Swaps in a minibinder against Roseateles thioredoxin

The target was thioredoxin from Roseateles, a member of a family of small proteins that carry out thiol–disulfide exchange. Its binding site consisted mostly of loops, with a few helical positions, and combined a tryptophan and a nearby arginine with a stretch rich in acidic residues.

Target sequence: MSTAPLIVCLCAAWCRTCDGYRATFDAVAQQFPDWRFVWVDIEEQSALVDDYEVETFPCLLAGQGTALQFAGPVTPHAPTLTRLLASLGGNPSAAVKDAAAQQLWQRLRPASD

Starting minibinder, 73 residues: DEKEMLEFVERIAKRLGLNEVSARNLAAYFKGFASKFQPPGESFEDFIRNVPDEDLEEYFSDEFIREYKKIIQ

Computed backbone of the complex, before any changes:
């Protein structure tokens, strides 16, 4: 069973702040090889997104196993992402309480979790 | 007023060929944009015609803006 931490980015093609963020997200992934990085376009993977409503993009969900530790929008800059990942790896915050975010997390988790 | 906004966004979503999930999220995203930039007392119709290009460009892709502008012509 894999317990590798996972971070997912939700983005939409019609949203300006998503422009170029894919490249930023992938570049940061090189600095955190223990993490799984997954990009979700809400149109292309709409079955995963289902009824989840994102107020703004990019929107990140991050956690390990069943524990969702972060869910929310971020500025589209590499330092924001690297600081978040370092924080979650060092002193994980309390689990996210939002039921819709938890349900989405269960759909996003790898099947082997 | 919310009805006008939702109908406007639905027209753009159809022109972009968006599925239901994407269109629903676009509507929520546009609602947030409108709540930030629409001055009190301005009608929705005037709002969408008076939004400066730089505000649209900060929030939306070029493809969205092209369809937006075709509708308000």
């Amino acid at each position: 069973m894999s317990t590798a931490p996972l971070i997912v980015c939700l983005c939409a093609a019609w949203c300006r702040t998503c422009d170029g963020y894919r490249a930023t997200f992938d570049a940061v992934a090189q600095q955190f090889p223990d993490w799984r990085f997954v990009w979700v376009d809400i149109e292309e993977q709409s079955a995963l997104v289902d009824d989840y409503e994102v107020e703004t993009f990019p929107c990140l969900l991050a956690g390990q196993g069943t524990a969702l530790q972060f869910a929310g929008p971020v500025t589209p800059h590499a330092p924001t992402l690297t600081r978040l990942l370092a924080s979650l790896g060092g002193n994980p915050s309390a689990a996210v309480k939002d039921a819709a975010a938890q349900q989405l997390w269960q759909r996003l988790r790898p099947a082997s979790d | 007023d919310e009805k006008e906004m939702l109908e406007f966004v639905e027209r753009i979503a159809k022109r972009l060929g968006l599925n239901e999930v994407s269109a629903r999220n676009l509507a929520a995203y546009f609602k947030g944009f409108a709540s930030k930039f629409q001055p009190p007392g301005e009608s929705f119709e005037d709002f969408i015609r008076n939004v400066p290009d730089e505000d649209l460009e900060e929030y939306f892709s070029d493809e969205f803006i092209r369809e937006y502008k075709k509708i308000i012509q």

All structures and outcomes described here were computed predictions, and none was measured at the bench.

In the starting complex, helix 2 of the binder and the loop before it lay against target W14 and target residues between I42 and F57. A second binder segment, running from helix 4 through a loop into helix 5, met target W14 and R16, largely through its backbone. Each mutant was made from the best design up to that point, called the reference, and was compared with it. Swaps always refer to binder positions.

Mutant 1. Y29R/E57A was predicted to bind much more weakly than the starting design and was set aside. Binder Y29, in helix 2, had rested against target W14, C15, T56 and F57, while binder E57, in helix 4, had hydrogen-bonded to target R16 through its backbone. The mutant could not be placed reliably on the target, so its new contacts were unknown. Alanine can still make a backbone bond, whereas a flexible, charged arginine is a poor substitute for an aromatic ring on a largely nonpolar patch. Y29R was therefore the likelier cause, although the swaps were not separated.

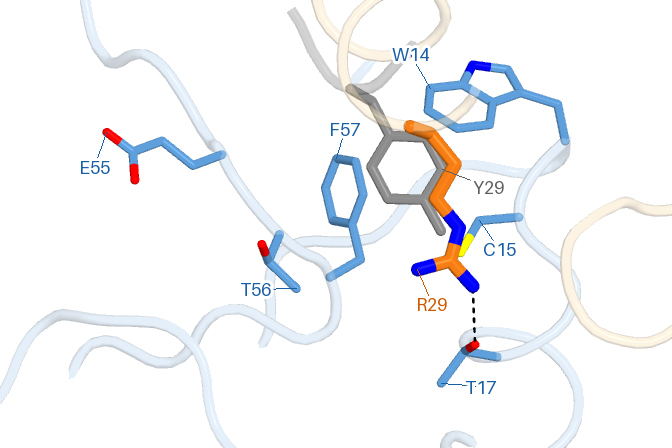
Close-up of Y29R, with the old side chain in gray, the new one in orange, and target W14, C15, T17, E55, T56 and F57 in blue. Each close-up shows one of several predicted models, with close polar atoms joined by dashes; a bond that most other predictions lack is treated as absent in the text.

Mutant 2. With L18F, predicted affinity decreased sharply, and leucine was retained. Binder L18, in the loop before helix 2, had packed against target W14. The phenylalanine kept that contact and also reached target E43, but binder Y29 lost its contact with target T56. The larger ring may have shifted the way helix 2 sat on the target, so that a local gain came at a cost farther along the interface.

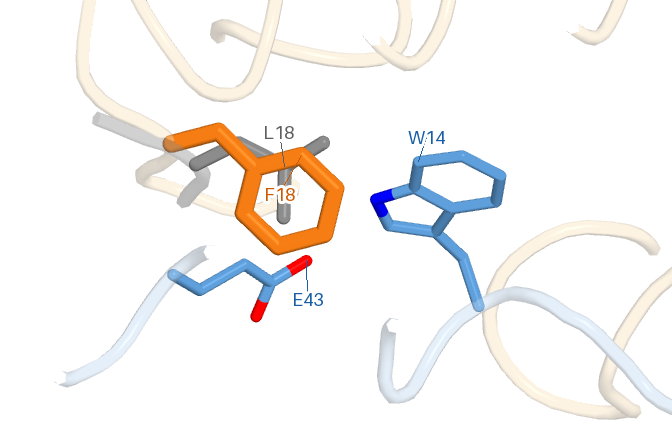
The L18F swap beside target W14 and E43.

Mutant 3. Y59F/D62N left predicted affinity about the same, and the reference did not change. Binder position 59, in helix 4, kept its backbone-to-backbone hydrogen bond with target R16, which did not involve the tyrosine hydroxyl. In helix 5, the salt bridge from binder D62 to target R16 became a hydrogen bond from the neutral asparagine. This suggested that neither the hydroxyl nor the negative charge was essential.

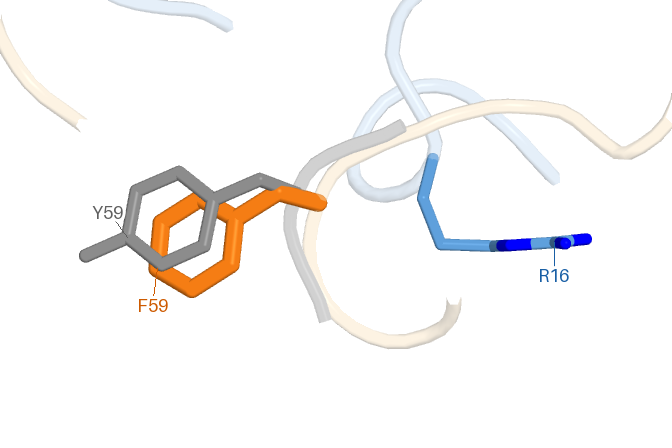
Y59F shown with target R16.

Mutant 4. F60Y came out roughly level with the reference in the prediction and was not adopted. This binder residue, in the loop between helices 4 and 5, hydrogen-bonded to target R16 through its main chain both before and after the swap. Tyrosine preserved the aromatic ring, and its added hydroxyl found no steady partner on the target.

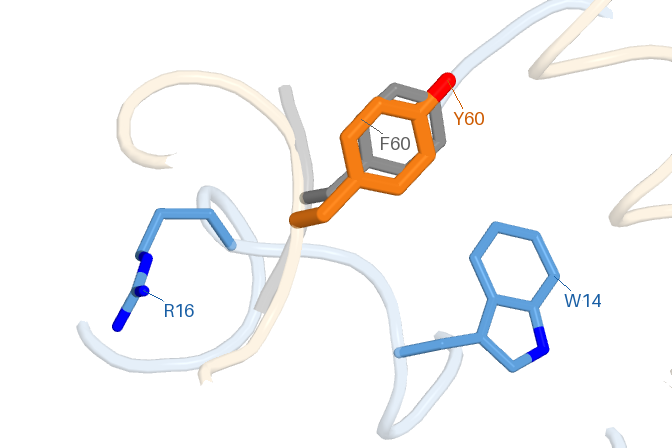
F60Y with target W14 and R16 alongside.

Mutant 5. The modelled interaction became far weaker with N19S/A28R, and neither swap was kept. Binder N19, in the loop leading into helix 2, had packed against target E43 and formed a hydrogen-bond network with the backbone and side chain of that residue and with target S46. Serine retained only the bond from its own backbone to target E43. In helix 2, binder A28 had touched target E53, and the arginine added a salt bridge to it and a contact with target E55. Binder S22 also gained a contact with target I42. These additions did not rescue the design. Loss of the asparagine network was a plausible cause, but this mutant alone could not apportion the damage.

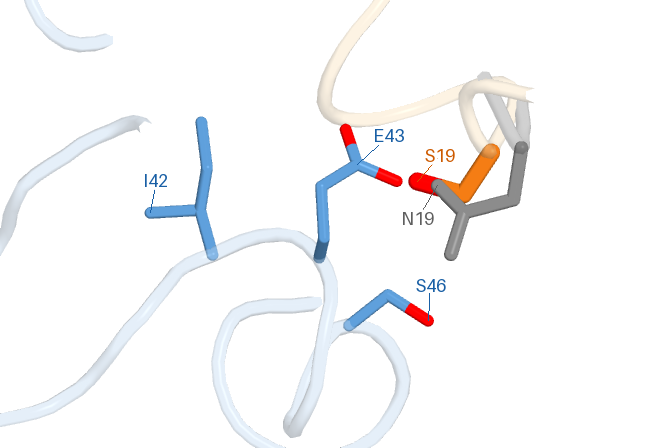
N19S near target I42, E43 and S46.

Mutant 6. Predicted affinity increased with D55T, and this mutant became the reference. Binder position 55 lay in helix 4 and made no lasting contact with the target as either aspartate or threonine, so the contacts did not explain the gain. Removing a negative charge might have eased repulsion from an acidic site, or the swap might have adjusted helix 4, but both ideas were conjecture.

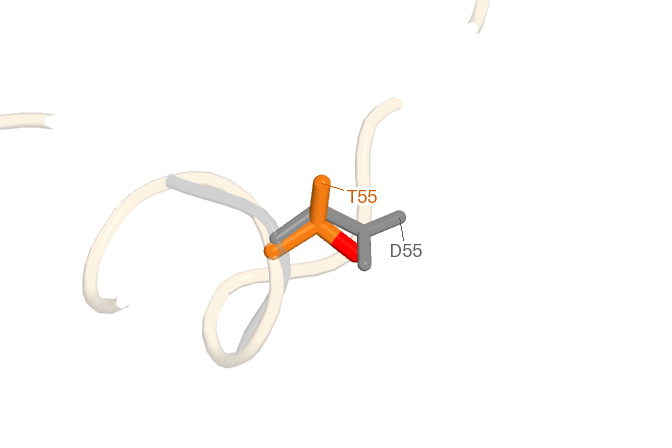
The D55T swap, with no target residue near enough to be drawn.

Mutant 7. S22A/D62L came out far behind the D55T reference in the prediction and was dropped. Binder S22, in helix 2, had hydrogen-bonded to target W14 and E43, linking the aromatic and acidic parts of the site. Alanine, which has no hydroxyl, kept only the packing against target E43. Leucine at binder position 62 gave up the salt bridge to target R16 and made no steady contact in its place. Since mutant 3 had tolerated loss of that salt bridge, the missing serine hydroxyl was the more likely cause, although a penalty from the nonpolar leucine could not be excluded.

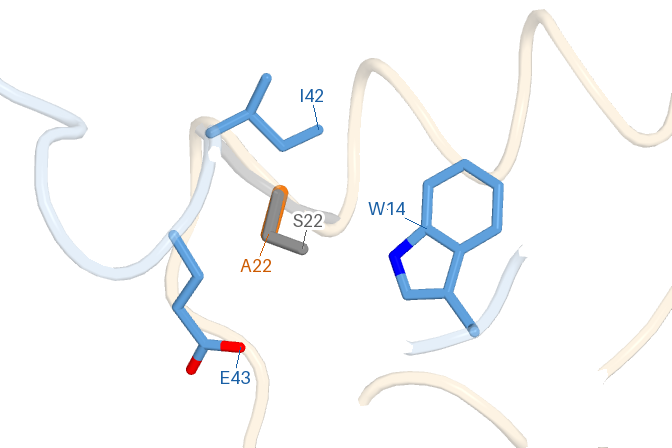
S22A with target W14, I42 and E43.

Mutant 8. A28P/Y59F made little difference to predicted affinity, so the reference stood. Proline at binder position 28 lost the alanine's contact with target E53 and only grazed target V54, and binder N25 no longer packed against target W14. Binder F59 again preserved the backbone bond to target R16. Proline often disturbs a helix, and the contacts did not show why it was tolerated here, but the small contact made by alanine appeared to be dispensable.

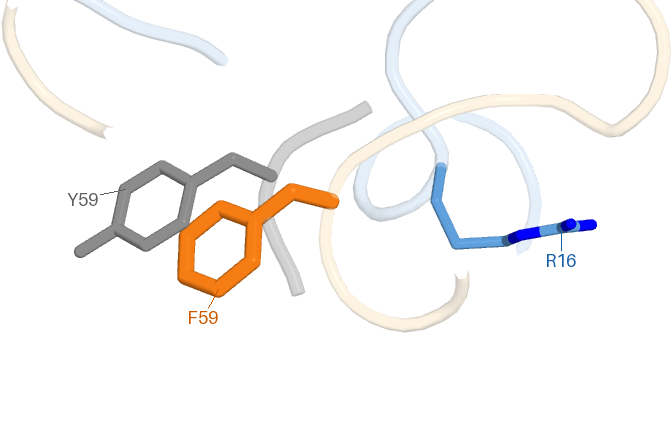
Close-up of Y59F and target R16.

Mutant 9. A28L/F44L was predicted to bind more tightly, and both swaps joined D55T in the new reference. Binder L28 packed against target E53, as alanine had, and binder R24, a turn away in helix 2, gained a contact with target D51. Binder position 44, in helix 3, had no steady target contact before or after. Leucine may have covered the nonpolar stem of the target glutamate more fully than alanine did, while F44L may have altered packing within the binder. Neither swap was tested alone, so the gain belonged to the pair.

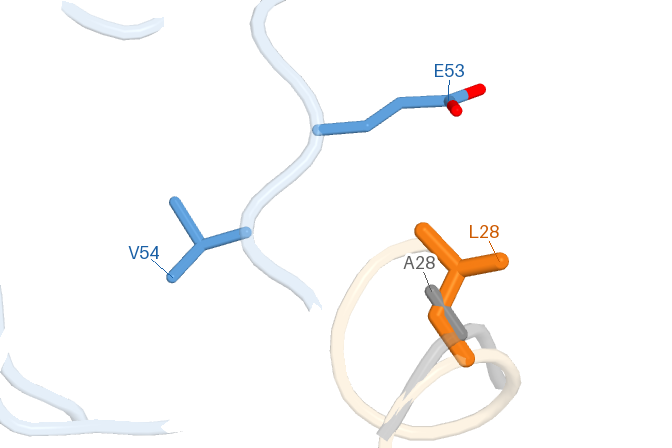
A28L next to target E53 and V54.

Mutant 10. Predicted affinity was lower with N19S alone, and asparagine stayed in place. The serine kept a backbone hydrogen bond and a side-chain hydrogen bond to target E43. However, it lost the packing against that residue, the bond to its backbone and the bond to target S46. Nearby, binder S22 gained a contact with target I42 but lost its own hydrogen bond to target E43. Serine was apparently too short to stand in for an amide that can donate and accept hydrogen bonds through separate atoms.

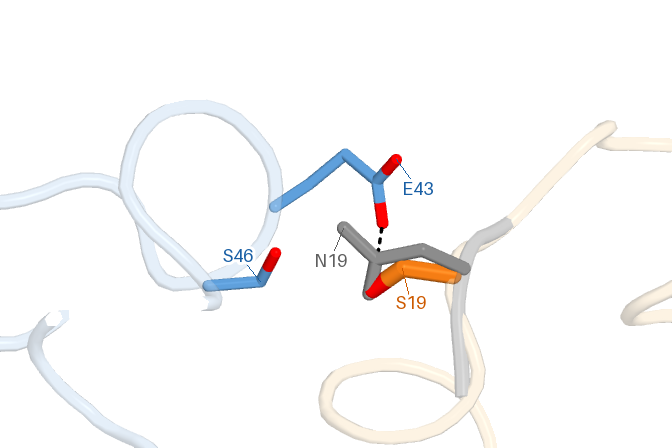
N19S shown with target E43 and S46.

Mutant 11. D62E produced no appreciable change in the modelled interaction and was not carried forward. The salt bridge from binder D62 to target R16 gave way to a marginal contact, even though the longer glutamate carried the same charge. Together with mutant 3, this indicated that the salt bridge contributed little, perhaps because the binder backbone already engaged that arginine.

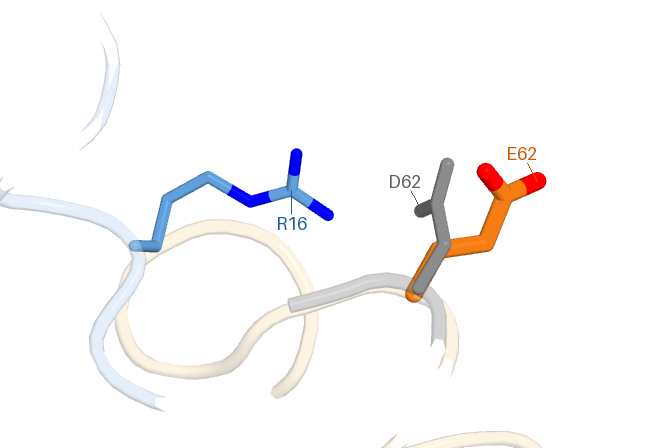
D62E beside target R16.

Mutant 12. With N19S/L28R, predicted affinity decreased greatly, and the reference was retained. Binder S19 and S22 showed the same contact changes as in mutant 10. Binder R28 still packed against target E53 and added a salt bridge to it, while binder R24 lost its contact with target D51. Because N19S alone had cost less against the same reference, the further decline pointed to L28R, at least in this background. Pairing charges with target E53 evidently did not replace what leucine provided, possibly because the new arginine crowded or repelled binder R24.

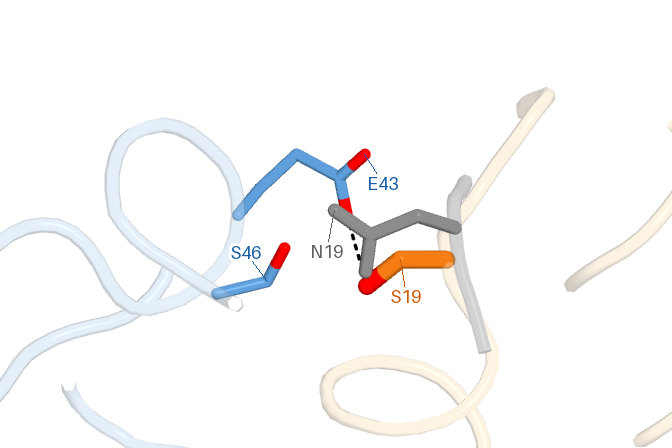
Close-up of N19S with target E43 and S46 drawn.

Mutant 13. K31R was predicted to bind about as tightly as the reference and was not kept. Although binder position 31 belonged to helix 2, neither lysine nor arginine engaged the target consistently there. Exchanging one long, positively charged side chain for another outside the contact surface had, unsurprisingly, little effect.

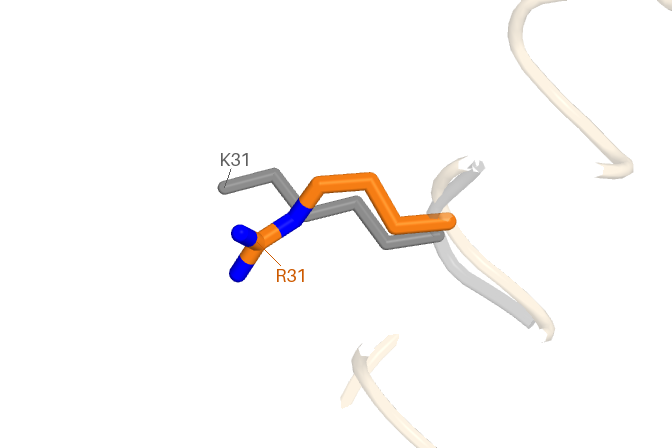
The K31R swap, which had no target residue close enough to show.

Mutant 14. F60N made the modelled interaction much weaker, so phenylalanine remained. The backbone hydrogen bond from binder position 60 to target R16 persisted, and the direct contacts therefore did not account for the loss. Tyrosine had been tolerated here in mutant 4, whereas the small, polar asparagine was not. A reasonable inference was that a bulky aromatic ring supported the binder loop that presented its backbone to target W14 and R16.

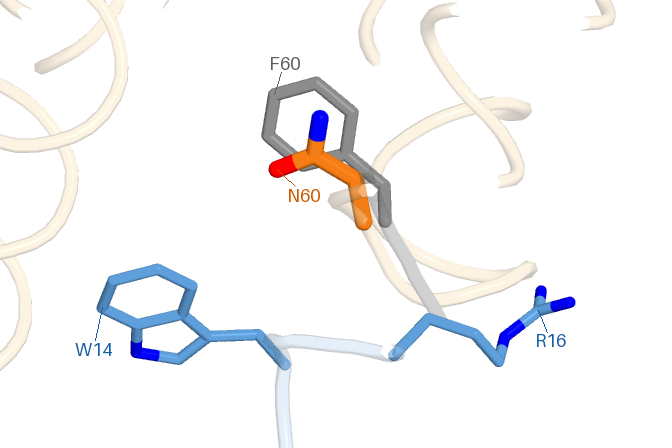
F60N near target W14 and R16.

Mutant 15. Predicted affinity was essentially unchanged by E63D, and the reference stayed as it was. Binder position 63, in helix 5, had no persistent contact with the target in either form. The swap shortened the side chain while preserving its charge, and there was no direct interaction for it to disturb.

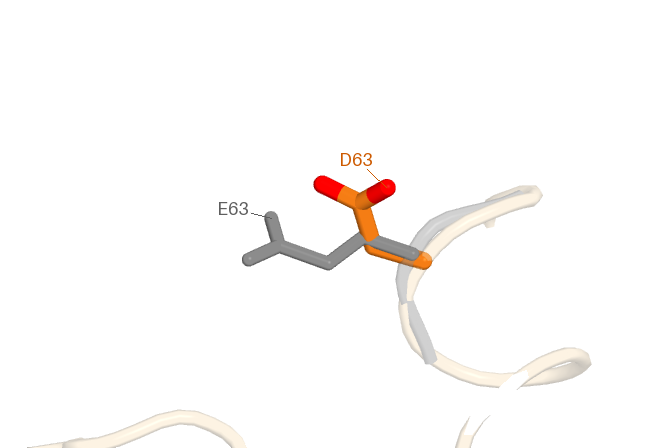
Close-up of E63D, with no target residue within drawing distance.

Mutant 16. L26G/L28F came out behind in the prediction and was discarded. Binder L26, in helix 2, had packed against target W14, which glycine scarcely reached. Binder F28 maintained the contact with target E53, and binder Y29 regained a contact with target F57 that had been present at the start but was absent from the reference. Glycine removed nonpolar surface beside the tryptophan and may also have loosened the helix. That made L26G the more plausible cause, though the effect of L28F was not isolated.

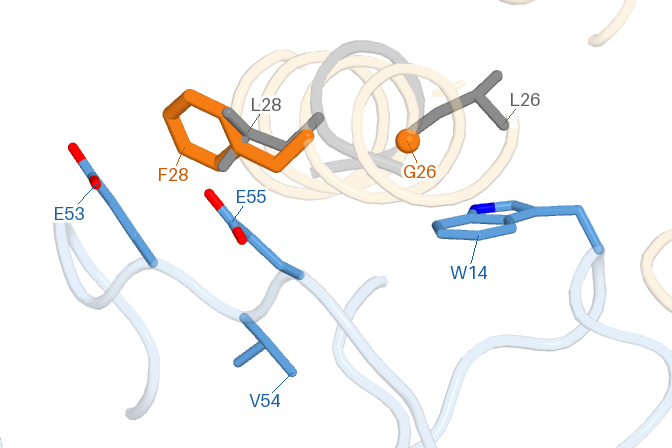
L26G and L28F with target W14, E53, V54 and E55.

Mutant 17. E57I/E58Y was on a par with the reference in predicted affinity and was not adopted. In helix 4, binder I57 made the same backbone hydrogen bond to target R16 as the glutamate had. Binder E58 had only brushed target R16, and tyrosine made similarly faint contact with target R16 and T17. Elsewhere, binder R24 lost its contact with target D51. Neither acidic side chain seemed necessary, which supported the view that Y29R had caused most of the loss in mutant 1.

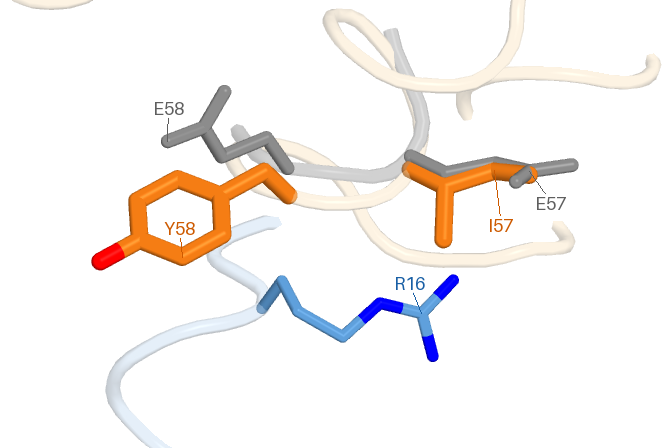
E57I and E58Y alongside target R16.

Mutant 18. Y29G was predicted to bind far more weakly, and tyrosine was retained. In the reference, the ring of binder Y29 lay against target W14, C15 and T56. Glycine lost all of this packing and made only a glancing contact with target E55, and a new contact between binder S22 and target I42 did not compensate. This single swap showed the importance of the tyrosine in the prediction, most likely because its ring filled the patch beside the tryptophan, although glycine may also have destabilized helix 2.

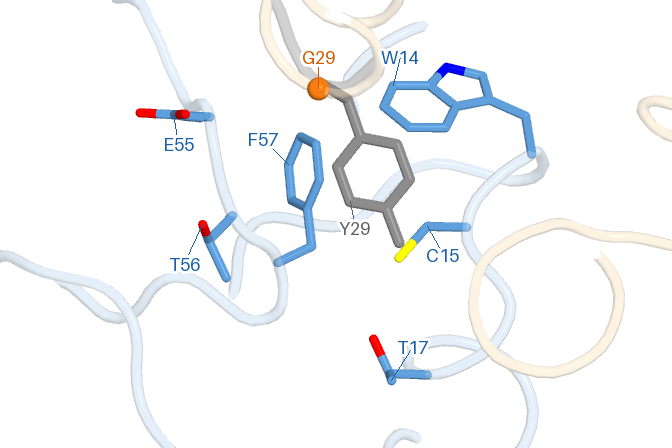
Y29G with target W14, C15, T17, E55, T56 and F57.

The best design overall was mutant 9, which carried A28L/F44L/D55T relative to the starting sequence. Its predicted affinity was much higher than that of the start, and its interface was modelled with confidence.

Final sequence: DEKEMLEFVERIAKRLGLNEVSARNLALYFKGFASKFQPPGESLEDFIRNVPDETLEEYFSDEFIREYKKIIQ

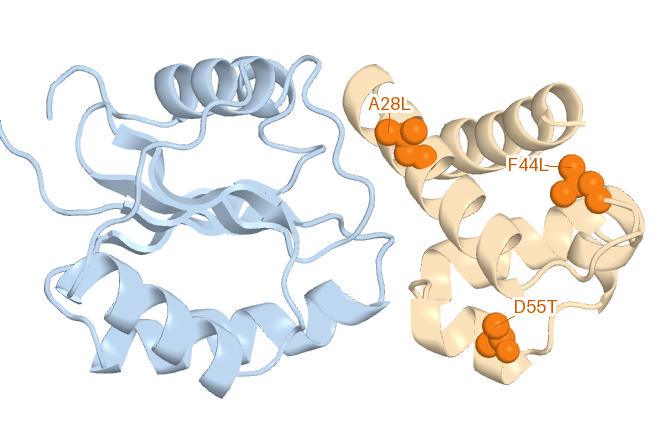
The whole final complex, with the target in pale blue, the binder in pale orange, and the side chains changed by A28L/F44L/D55T as orange spheres.

Taken together, the predictions favored a binder that surrounded target W14 with nonpolar side chains and met target E43 with closely fitted hydrogen bonds. The clearest preferences were for tyrosine at binder position 29, against target W14, C15 and T56, and asparagine at binder position 19, against target E43 and S46. Leucine suited binder position 18 much better than phenylalanine did. Paired swaps also supported, less directly, serine at binder position 22 and leucine at positions 26 and 28. Binder V21, R24, N25, S61 and F64 contributed to the final interface but were never varied.

Target R16 was held mainly by the binder backbone, and binder positions 57, 58, 59 and 62 each accepted a different side chain. Binder position 60 appeared to need an aromatic ring, even though its bond to the target came from the main chain. Away from the interface, the favored binder had threonine at position 55 and leucine at position 44, the latter tested only together with A28L.

The predictions disfavored removing the rings at binder positions 29 and 60, shortening binder N19, enlarging binder L18 and, probably, stripping the hydroxyl from binder S22 or the side chain from binder L26. Both mutants with arginine at binder position 28 also fared poorly despite a new salt bridge to target E53. Although the site was acidic, predicted binding appeared to depend more on close packing and well-placed hydrogen bonds than on direct charge pairs.